# Fitting a minibinder to a nuclear transport factor 2 family protein

The binder covers a helix on its target, along with neighbouring loops and strands. The helix offers methionines, valines and small residues, while arginines and lysines lie around the edges of the site. The target is a nuclear transport factor 2 family protein from Pseudomonadota, possibly a single domain of it. All structures and binding outcomes here are computed predictions, not assay measurements.

Target sequence: MFPWIRLATTAALATVLFSPAAWSATGGKDAADAAAVVTAFNAAVTGRDLEKATAYFAPGSVQFSLRPAHPGTGGEQSESLTTELRTHWMMVGSVLISATKVYSRKAEILDTRAEGDIATVWTKVTTVTERADKAEKKTDAFVEVYLMVRKDDRWMIGAIVDNRRPNDVGIGKP

Starting binder, 78 residues: MRRRRRELREEFRAAFVRIAIDFLDVDEDEAVEIFEDLKSKGKIVIVVDENDGDYFYIYLNNGEPVVVEFDRFEDERR

Predicted complex (target, then binder):
């Protein structure tokens, strides 16, 4: 009686180990190449090389965030959508270069999936900001998800989605 | 033309202030102080280049110049 129970348990475990659906989700080298572009983008921002950083953007690329879009990014002002991603990051970079000694972005790759000419790269971004006029460091951490496209054999950023919280200082300010 | 350039300069300042609030975690009054201080030190220079049309340029006196295209409203007649 007990030997039959052992045999049934072994067969069930072997079946689970050979599921083909999990094998097809990795994306392999394409996933690694897409993630490398995301890493290089964040390194370029950290290095204050805005021309290099914005060169990773595909034409027509966008960003969704929890923060209001700012004037000068080419789209409608909305709470969630930036439609001129190159202009947006050039403006962000201009603020950071002019007002900080250090702005670092370290993107930890959480998951990457590639299929054909598209990929997703999930990251946890940690930022460190040190103002030029103060000896004060600020650290932040949030999730950024990159939607990548391959055009002309190059992986490029097509969209960014981030969950960095809005700064609510202006809402509650006395 | 001078009205358009003034409006674009005001929009650039507003964008800078909002980005400073967002990325530096400061209030609006401090963001304005940062902008005006950097502008007064020549670290932010807004130049309208007549040869390139209606674009604004930011020149960082102690670094490589950064060019920002700040015409978010295209003329439909173009």
């Amino acid at each position: 009686m007990f030997p039959w129970i052992r045999l049934a348990t072994t067969a069930a475990l072997a079946t689970v180990l050979f599921s083909p659906a999990a094998w097809s989700a990795t994306g392999g080298k394409d996933a690694a190449d897409a993630a490398a572009v995301v890493t290089a983008f964040n390194a370029a921002v950290t290095g204050r090389d805005l021309e290099k950083a914005t060169a990773y953007f595909a034409p027509g690329s966008v960003q969704f965030s929890l923060r209001p879009a700012h004037p000068g990014t080419g789209g409608e002002q909305s709470e969630s959508l930036t439609t001129e991603l190159r202009t947006h990051w050039m403006m962000v970079g201009s603020v950071l270069i002019s007002a900080t000694k250090v702005y670092s972005r370290k993107a930890e790759i959480l998951d990457t999936r590639a299929e054909g000419d598209i990929a997703t790269v999930w990251t946890k971004v940690t930022t460190v900001t040190e103002r030029a006029d103060k000896a004060e460091k600020k650290t932040d951490a949030f999730v950024e998800v990159y939607l990548m496209v391959r055009k002309d054999d190059r992986w490029m950023i097509g969209a960014i989605v981030d969950n960095r919280r809005p700064n609510d200082v202006g809402i509650g300010k006395p | 033309m001078r009205r358009r350039r003034r409006e674009l300069r005001e929009e650039f300042r507003a964008a800078f202030v909002r980005i400073a609030i967002d990325f530096l975690d400061v209030d609006e009054d401090e963001a304005v102080e940062i902008f005006e201080d950097l502008k007064s030190k020549g670290k932010i220079v807004i130049v309208v280049d007549e040869n390139d049309g209606d674009y604004f340029y930011i020149y960082l006196n102690n670094g490589e110049p950064v060019v920002v295209e700040f015409d978010r409203f295209e003329d439909e007649r173009r």

Every mutation is in the binder. Each mutant is built from and compared with the template, the best design so far.

## Mutant 1

Is binding preserved with phenylalanine 23 to tyrosine, aspartate 27 to serine and aspartate 29 to glutamate?

Prediction: Yes, essentially preserved, and the template stays.

In helix 1, Phe23 rests against target Val92 and Tyr103; tyrosine keeps Val92 but trades Tyr103 for Trp89. Loop position 27 loses a faint contact with target Val169, and position 29 in helix 2 has no lasting partner either way. The binder shifts, and its Asp25 loses a salt bridge to target Lys138, apparently at little net cost.

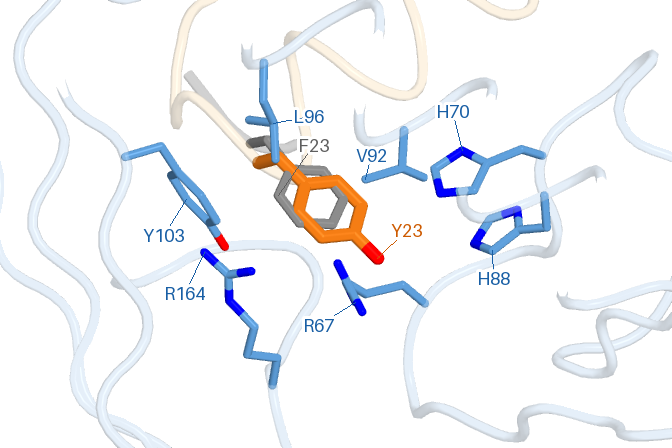
Phenylalanine 23 to tyrosine near target Val92 and Tyr103, with the old side chain gray, the new one orange and target residues blue. Here and below, any dashes link polar atoms that lie close in one sampled model; only those that persist from model to model count as bonds in the text.

## Mutant 2

Are phenylalanine 16 to glutamate, isoleucine 44 to glutamate and arginine 72 to asparagine bad news for binding?

Prediction: Yes, binding suffers badly.

No reliable complex emerges. In the template, Phe16 in helix 1 lies against target Val95, loop residue Arg72 meets target Gly72, and Ile44 in strand 1 has no stable target contact. A charge facing valine could be costly, as could one disturbing the binder's fold, but the effects cannot be separated.

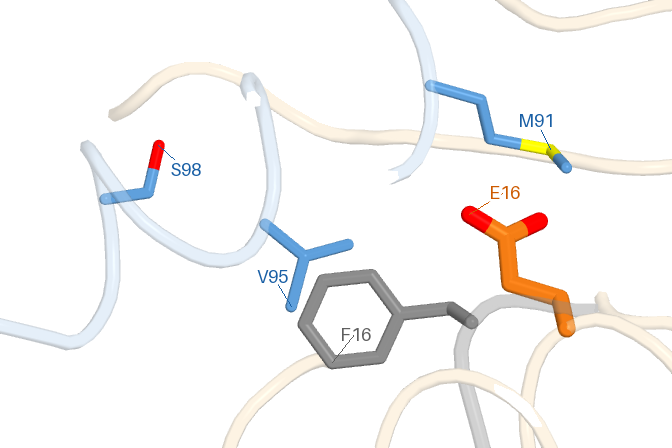
Phenylalanine 16 to glutamate, with target Met91, Val95 and Ser98.

## Mutant 3

Does aspartate 22 to tyrosine improve binding?

Prediction: No, it is roughly neutral, so the template stands.

Asp22 in helix 1 forms a salt bridge with target Arg67. Tyrosine instead lies against target Arg67 and Arg164, keeping the backbone hydrogen bond to the latter. Although the binder shifts and sheds some packing elsewhere, a ring against arginines may compensate for the missing charge pair.

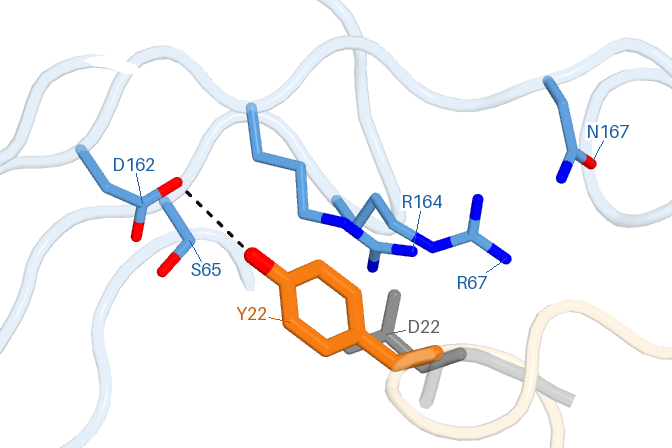
Aspartate 22 to tyrosine, with target Arg67, Arg164 and Asn167.

## Mutant 4

Does binding survive phenylalanine 12 to tryptophan, leucine 24 to glutamate and glutamate 69 to serine?

Prediction: No, it is greatly reduced.

The binder finds no dependable placement. In the template's helix 1, Phe12 contacts target Met91 and Leu24 makes a backbone hydrogen bond to target Lys138; Glu69 in strand 3 only grazes target Thr87. Extra bulk at 12 or charge at 24 could each be responsible.

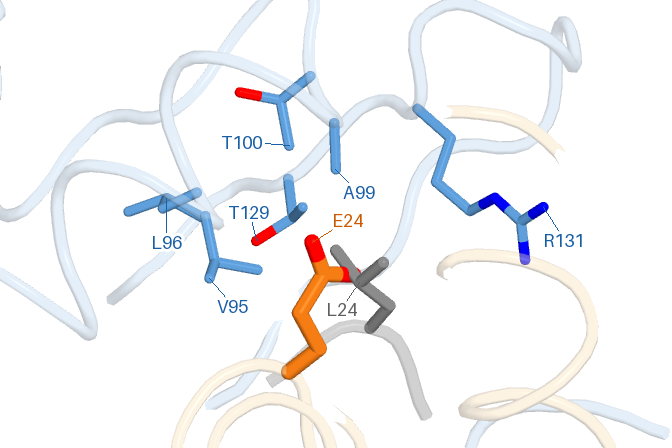
Leucine 24 to glutamate, with target Val95, Leu96, Ala99 and Arg131.

## Mutant 5

Do aspartate 25 to threonine, glutamate 30 to tryptophan and valine 68 to asparagine spell trouble?

Prediction: Yes, binding falls sharply.

Again the complex is too uncertain to read. In the template, loop residue Asp25 pairs with target Lys138, Glu30 in helix 2 pairs with target Arg131 and Lys134, and Val68 in strand 3 touches target Met90 and Met91. Charge pairing and nonpolar packing are altered together, so the cause stays open.

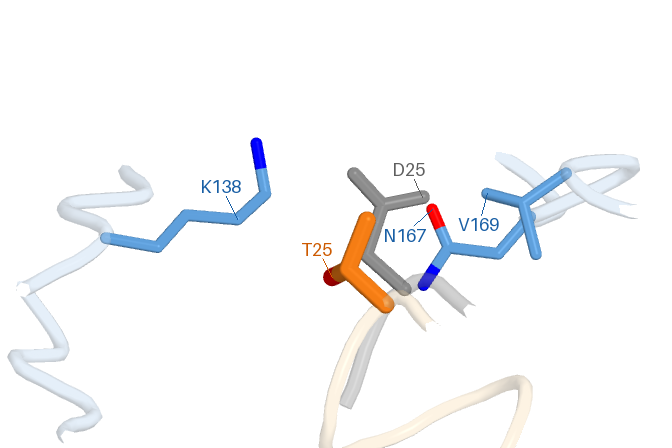
Aspartate 25 to threonine, with target Lys138, Asn167 and Val169.

## Mutant 6

Does glutamate 69 to aspartate strengthen binding?

Prediction: No, it makes little difference and is not kept.

Either acid only brushes target Thr87, which may explain why shortening it matters so little. The binder's neighbouring Phe70 loses contact with target Gly72 without evident penalty.

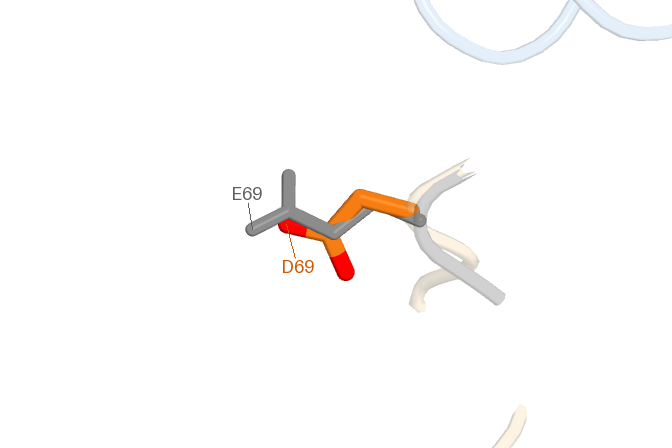
Glutamate 69 to aspartate, with no target residue near enough to draw.

## Mutant 7

Is binding preserved with leucine 38 to lysine?

Prediction: Preserved and improved. This mutant becomes the template.

Leu38 in helix 2 leans on target Ser98 and Ala99. Lysine still touches Ser98 and also hydrogen-bonds to its backbone, plausibly because a long chain with an amine tip suits the exposed carbonyls near a helix end. Other binder residues gain too: Phe23 reaches target Trp89, Leu24 meets target Val95, and Tyr59 hydrogen-bonds to the backbone of target Met90.

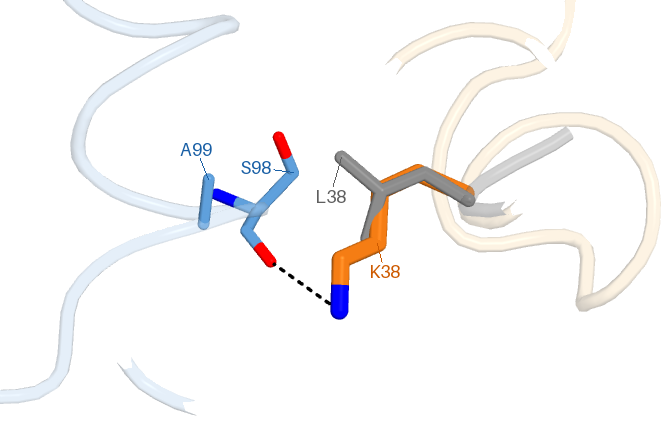
Leucine 38 to lysine, with target Ser98 and Ala99.

## Mutant 8

Is phenylalanine 16 to glycine bad news for binding?

Prediction: Yes, binding suffers severely.

Phe16 covers target Ser94 and Val95, and without it no trustworthy complex forms. Glycine removes that nonpolar cover and may also loosen the binder's helix 1.

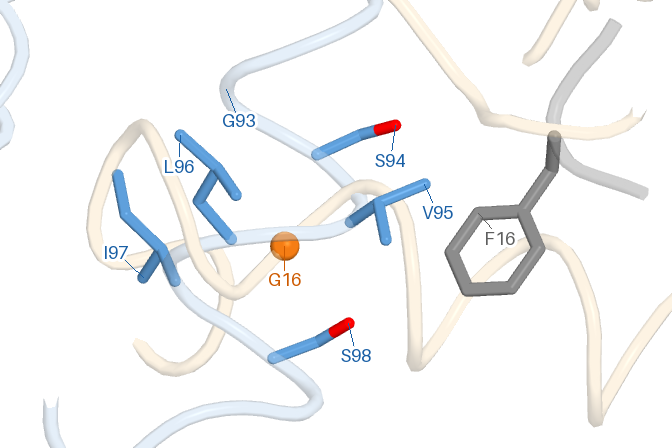
Phenylalanine 16 to glycine, overlaid on the template's pose, with target Ser94, Val95 and Ser98.

## Mutant 9

Does phenylalanine 16 to histidine improve binding?

Prediction: No, it makes binding far worse.

Histidine holds on to target Val95 but loses Ser94, and the binder's Val68 parts from target Met91. Alongside the glycine and glutamate mutants, this suggests that position 16 needs a large hydrophobic side chain; a smaller, polar ring seems insufficient.

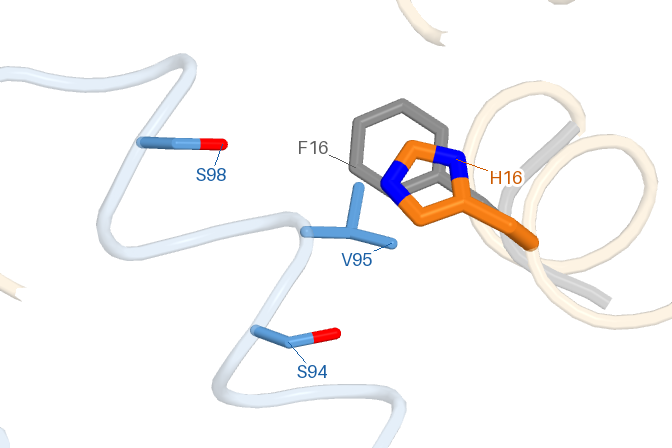
Phenylalanine 16 to histidine, with target Ser94, Val95 and Ser98.

## Mutant 10

Is binding maintained with isoleucine 21 to arginine, aspartate 22 to asparagine and asparagine 61 to threonine?

Prediction: No, it is reduced.

In helix 1, position 21 keeps its backbone hydrogen bond to target Asn167, while Asn22 replaces the salt bridge to target Arg67 with a backbone hydrogen bond. In strand 2, Thr61 loses asparagine's contact with target Ile97. The binder shifts, its Arg18 and Ile19 leaving target His70. Added positive charge near the target's arginines may contribute, but the lost salt bridge alone is a doubtful explanation, since Tyr22 is tolerated.

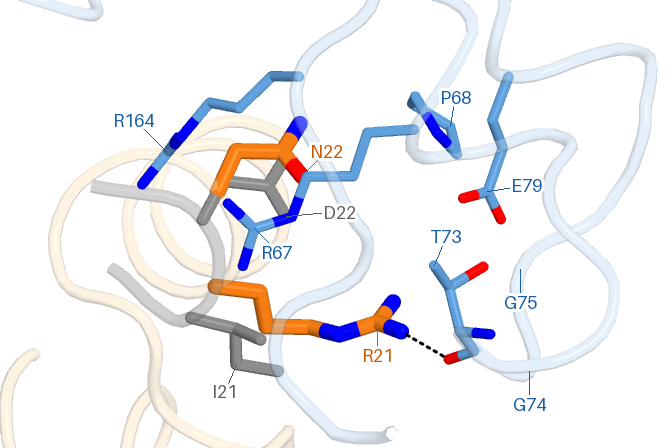
Isoleucine 21 to arginine and aspartate 22 to asparagine, with target Arg67, Glu79 and Arg164.

## Mutant 11

Do arginine 18 to asparagine, aspartate 25 to glycine and phenylalanine 73 to isoleucine hurt binding?

Prediction: No, good news: binding rises. All three enter the template.

In helix 1, Asn18 touches target His70 as arginine does, and Asp22 now joins it. Gly25 gives up aspartate's salt bridge and hydrogen bonds, merely skimming target Lys138 and Asn167. Loop position 73 has no regular partner before or after. The contacts do not readily explain the gain, and no single mutation can take credit.

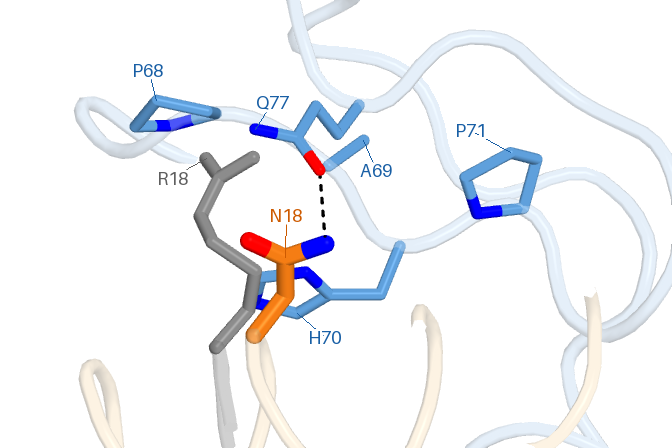
Arginine 18 to asparagine, with target Pro68, His70 and Pro71.

## Mutant 12

Does valine 68 to phenylalanine help binding?

Prediction: No, binding becomes much weaker.

Both side chains touch target Met90. Despite some new contacts elsewhere, binder Phe16, Ala20 and Phe23 lose target Ser98, Val95 and Trp89, respectively. The bulky ring may unsettle how helix 1 sits on the target.

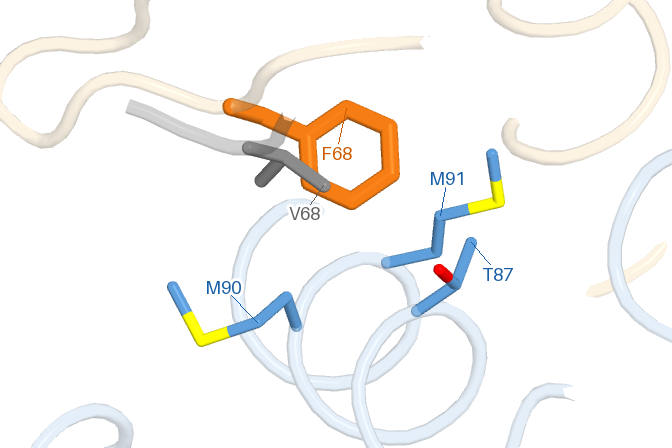
Valine 68 to phenylalanine, with target Thr87, Met90 and Met91.

## Mutant 13

Is binding preserved with tyrosine 59 to histidine?

Prediction: No, it drops steeply.

From strand 2, Tyr59 lies along target Gly93, Ser94 and Ile97 and hydrogen-bonds to the backbone of Met90. Histidine keeps none of this, and binder Tyr57 also loses its hold on target Met91 and Ser94. Tyrosine's shape and hydroxyl seem matched to the flat patch that glycine leaves on the target helix.

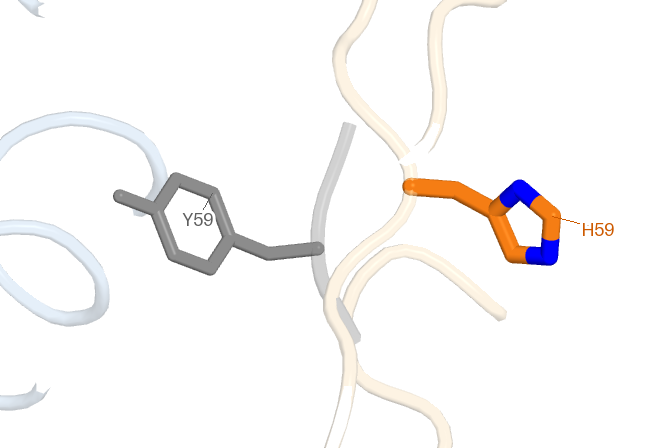
Tyrosine 59 to histidine, with the old binder overlaid on the new pose and no target residue within drawing range.

## Mutant 14

Are arginine 9 to alanine, phenylalanine 23 to tyrosine and isoleucine 46 to leucine bad for binding?

Prediction: Yes, binding suffers.

Positions 9 in helix 1 and 46 in strand 1 make no persistent target contact in either form. Tyr23 retains target Val92 but loses Trp89 and Tyr103, while binder Ile34 leaves target Ala99. Tyrosine is tolerated in mutant 1, so the accompanying mutations or the changed template may matter.

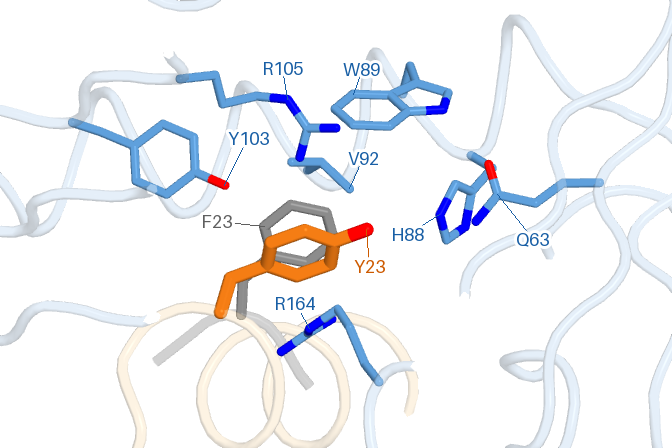
Phenylalanine 23 to tyrosine, with target Trp89, Val92 and Tyr103.

## Mutant 15

Do alanine 15 to lysine, alanine 20 to leucine and tyrosine 59 to tryptophan improve binding?

Prediction: No, they make it worse.

In helix 1, position 15 switches from target Gly72 to Met91, and position 20 stays on target Val95. Trp59 loses all of tyrosine's contacts, and the shifted binder's Phe16 leaves target Ser94 and Ser98. This fits a specific need for tyrosine at 59, although the enlarged helix residues could share the blame.

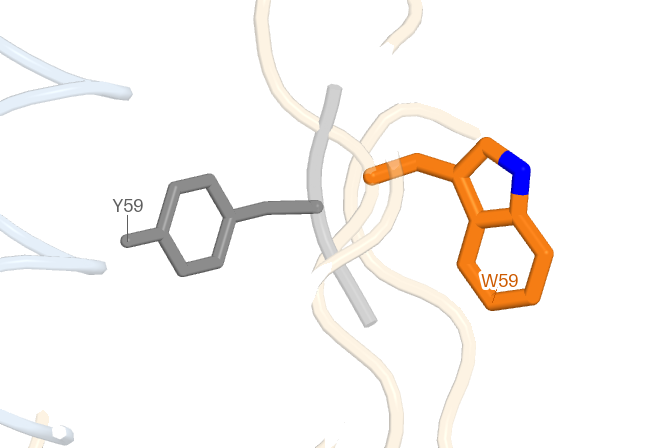
Tyrosine 59 to tryptophan, with the old binder overlaid on the new pose and no target residue close enough to show.

## Mutant 16

Is binding preserved with phenylalanine 16 to histidine in the current template?

Prediction: No, it is greatly reduced.

Phe16 now spans target Ser94, Val95 and Ser98, whereas histidine reaches only Val95. Binder Glu11 gains contacts with target Pro71 and Gly72, but these apparently cannot replace the hydrophobic ring.

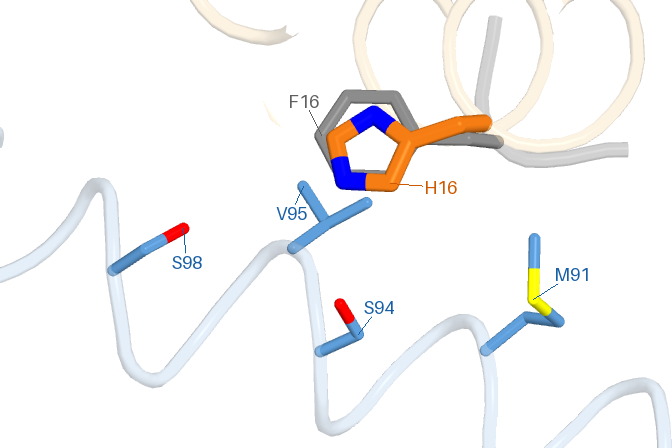
Phenylalanine 16 to histidine, with target Met91, Ser94, Val95 and Ser98.

## Mutant 17

Is leucine 24 to glutamate, on its own, bad news?

Prediction: Yes, binding suffers heavily.

Leu24 nestles against target Val95; with glutamate, no credible complex appears. Burying a carboxylate against this nonpolar surface is probably costly, and could also account for mutant 4.

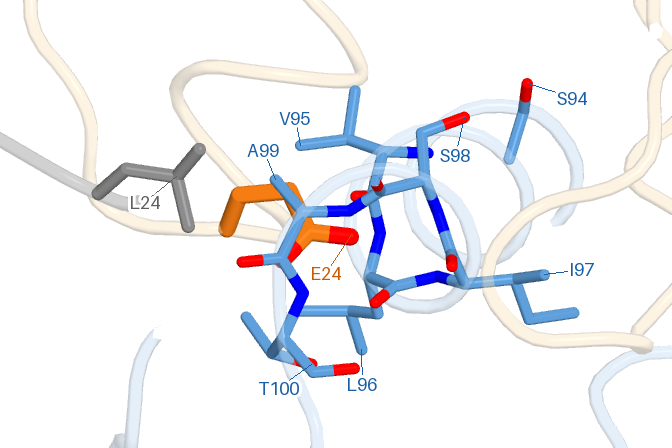
Leucine 24 to glutamate, overlaid on the template's pose, with target Val95, Leu96 and Ala99.

## Mutant 18

Do glutamate 76 to leucine, arginine 77 to asparagine and arginine 78 to leucine improve binding?

Prediction: No, they are roughly neutral, and the template stays.

These tail positions have no lasting target contacts in the template. Leu76 gains none, while Asn77 and Leu78 only graze target Thr83 and Glu84. The tail seems peripheral.

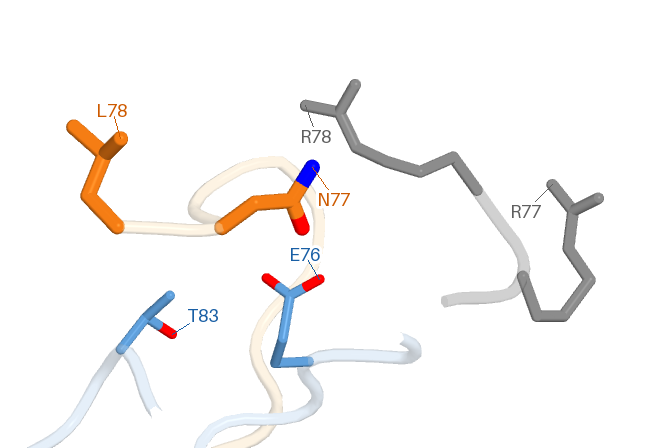
Arginine 77 to asparagine and arginine 78 to leucine, with the old binder overlaid on the new pose, beside target Glu76 and Thr83.

## The final design

The best design is mutant 11, carrying leucine 38 to lysine, arginine 18 to asparagine, aspartate 25 to glycine and phenylalanine 73 to isoleucine. It is predicted to bind far better than the starting binder, with a confidently modelled interface.

Final sequence: MRRRRRELREEFRAAFVNIAIDFLGVDEDEAVEIFEDKKSKGKIVIVVDENDGDYFYIYLNNGEPVVVEFDRIEDERR

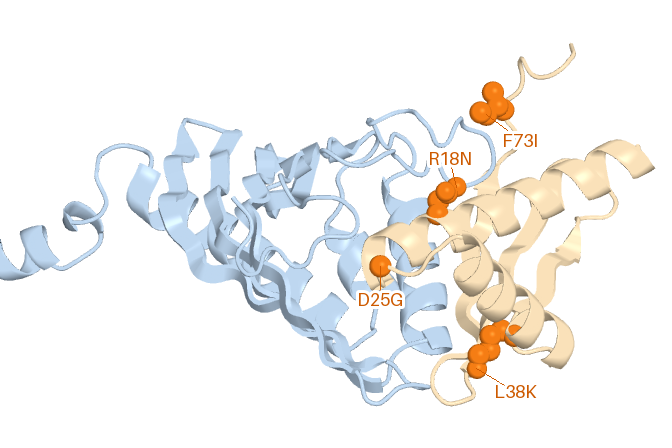
The whole final complex, with the target pale blue, the binder pale orange and side chains differing from the start as orange spheres.

## What this target wants

The predictions favor hydrophobic cover over the target helix, especially Met91, Val92 and Val95. The strongest evidence supports binder Phe16 and Leu24 against target Val95, Tyr59 across target Gly93, and a compact valine at 68 beside target Met90. Binder Phe12, Ile19, Phe23 and Tyr57 extend this cover, though none is tested alone.

At the edges, the predictions favor lysine over leucine at binder position 38, although its hydrogen bond to target Ser98 is absent from the final model. Binder Asp22 and Glu30 complement the target's basic residues, but tyrosine can serve at 22, and a salt bridge from 25 appears dispensable.

The changes to avoid, according to the predictions, are a small or polar residue at binder position 16, an acid at 24, a bulky ring at 68, and histidine or possibly tryptophan at 59.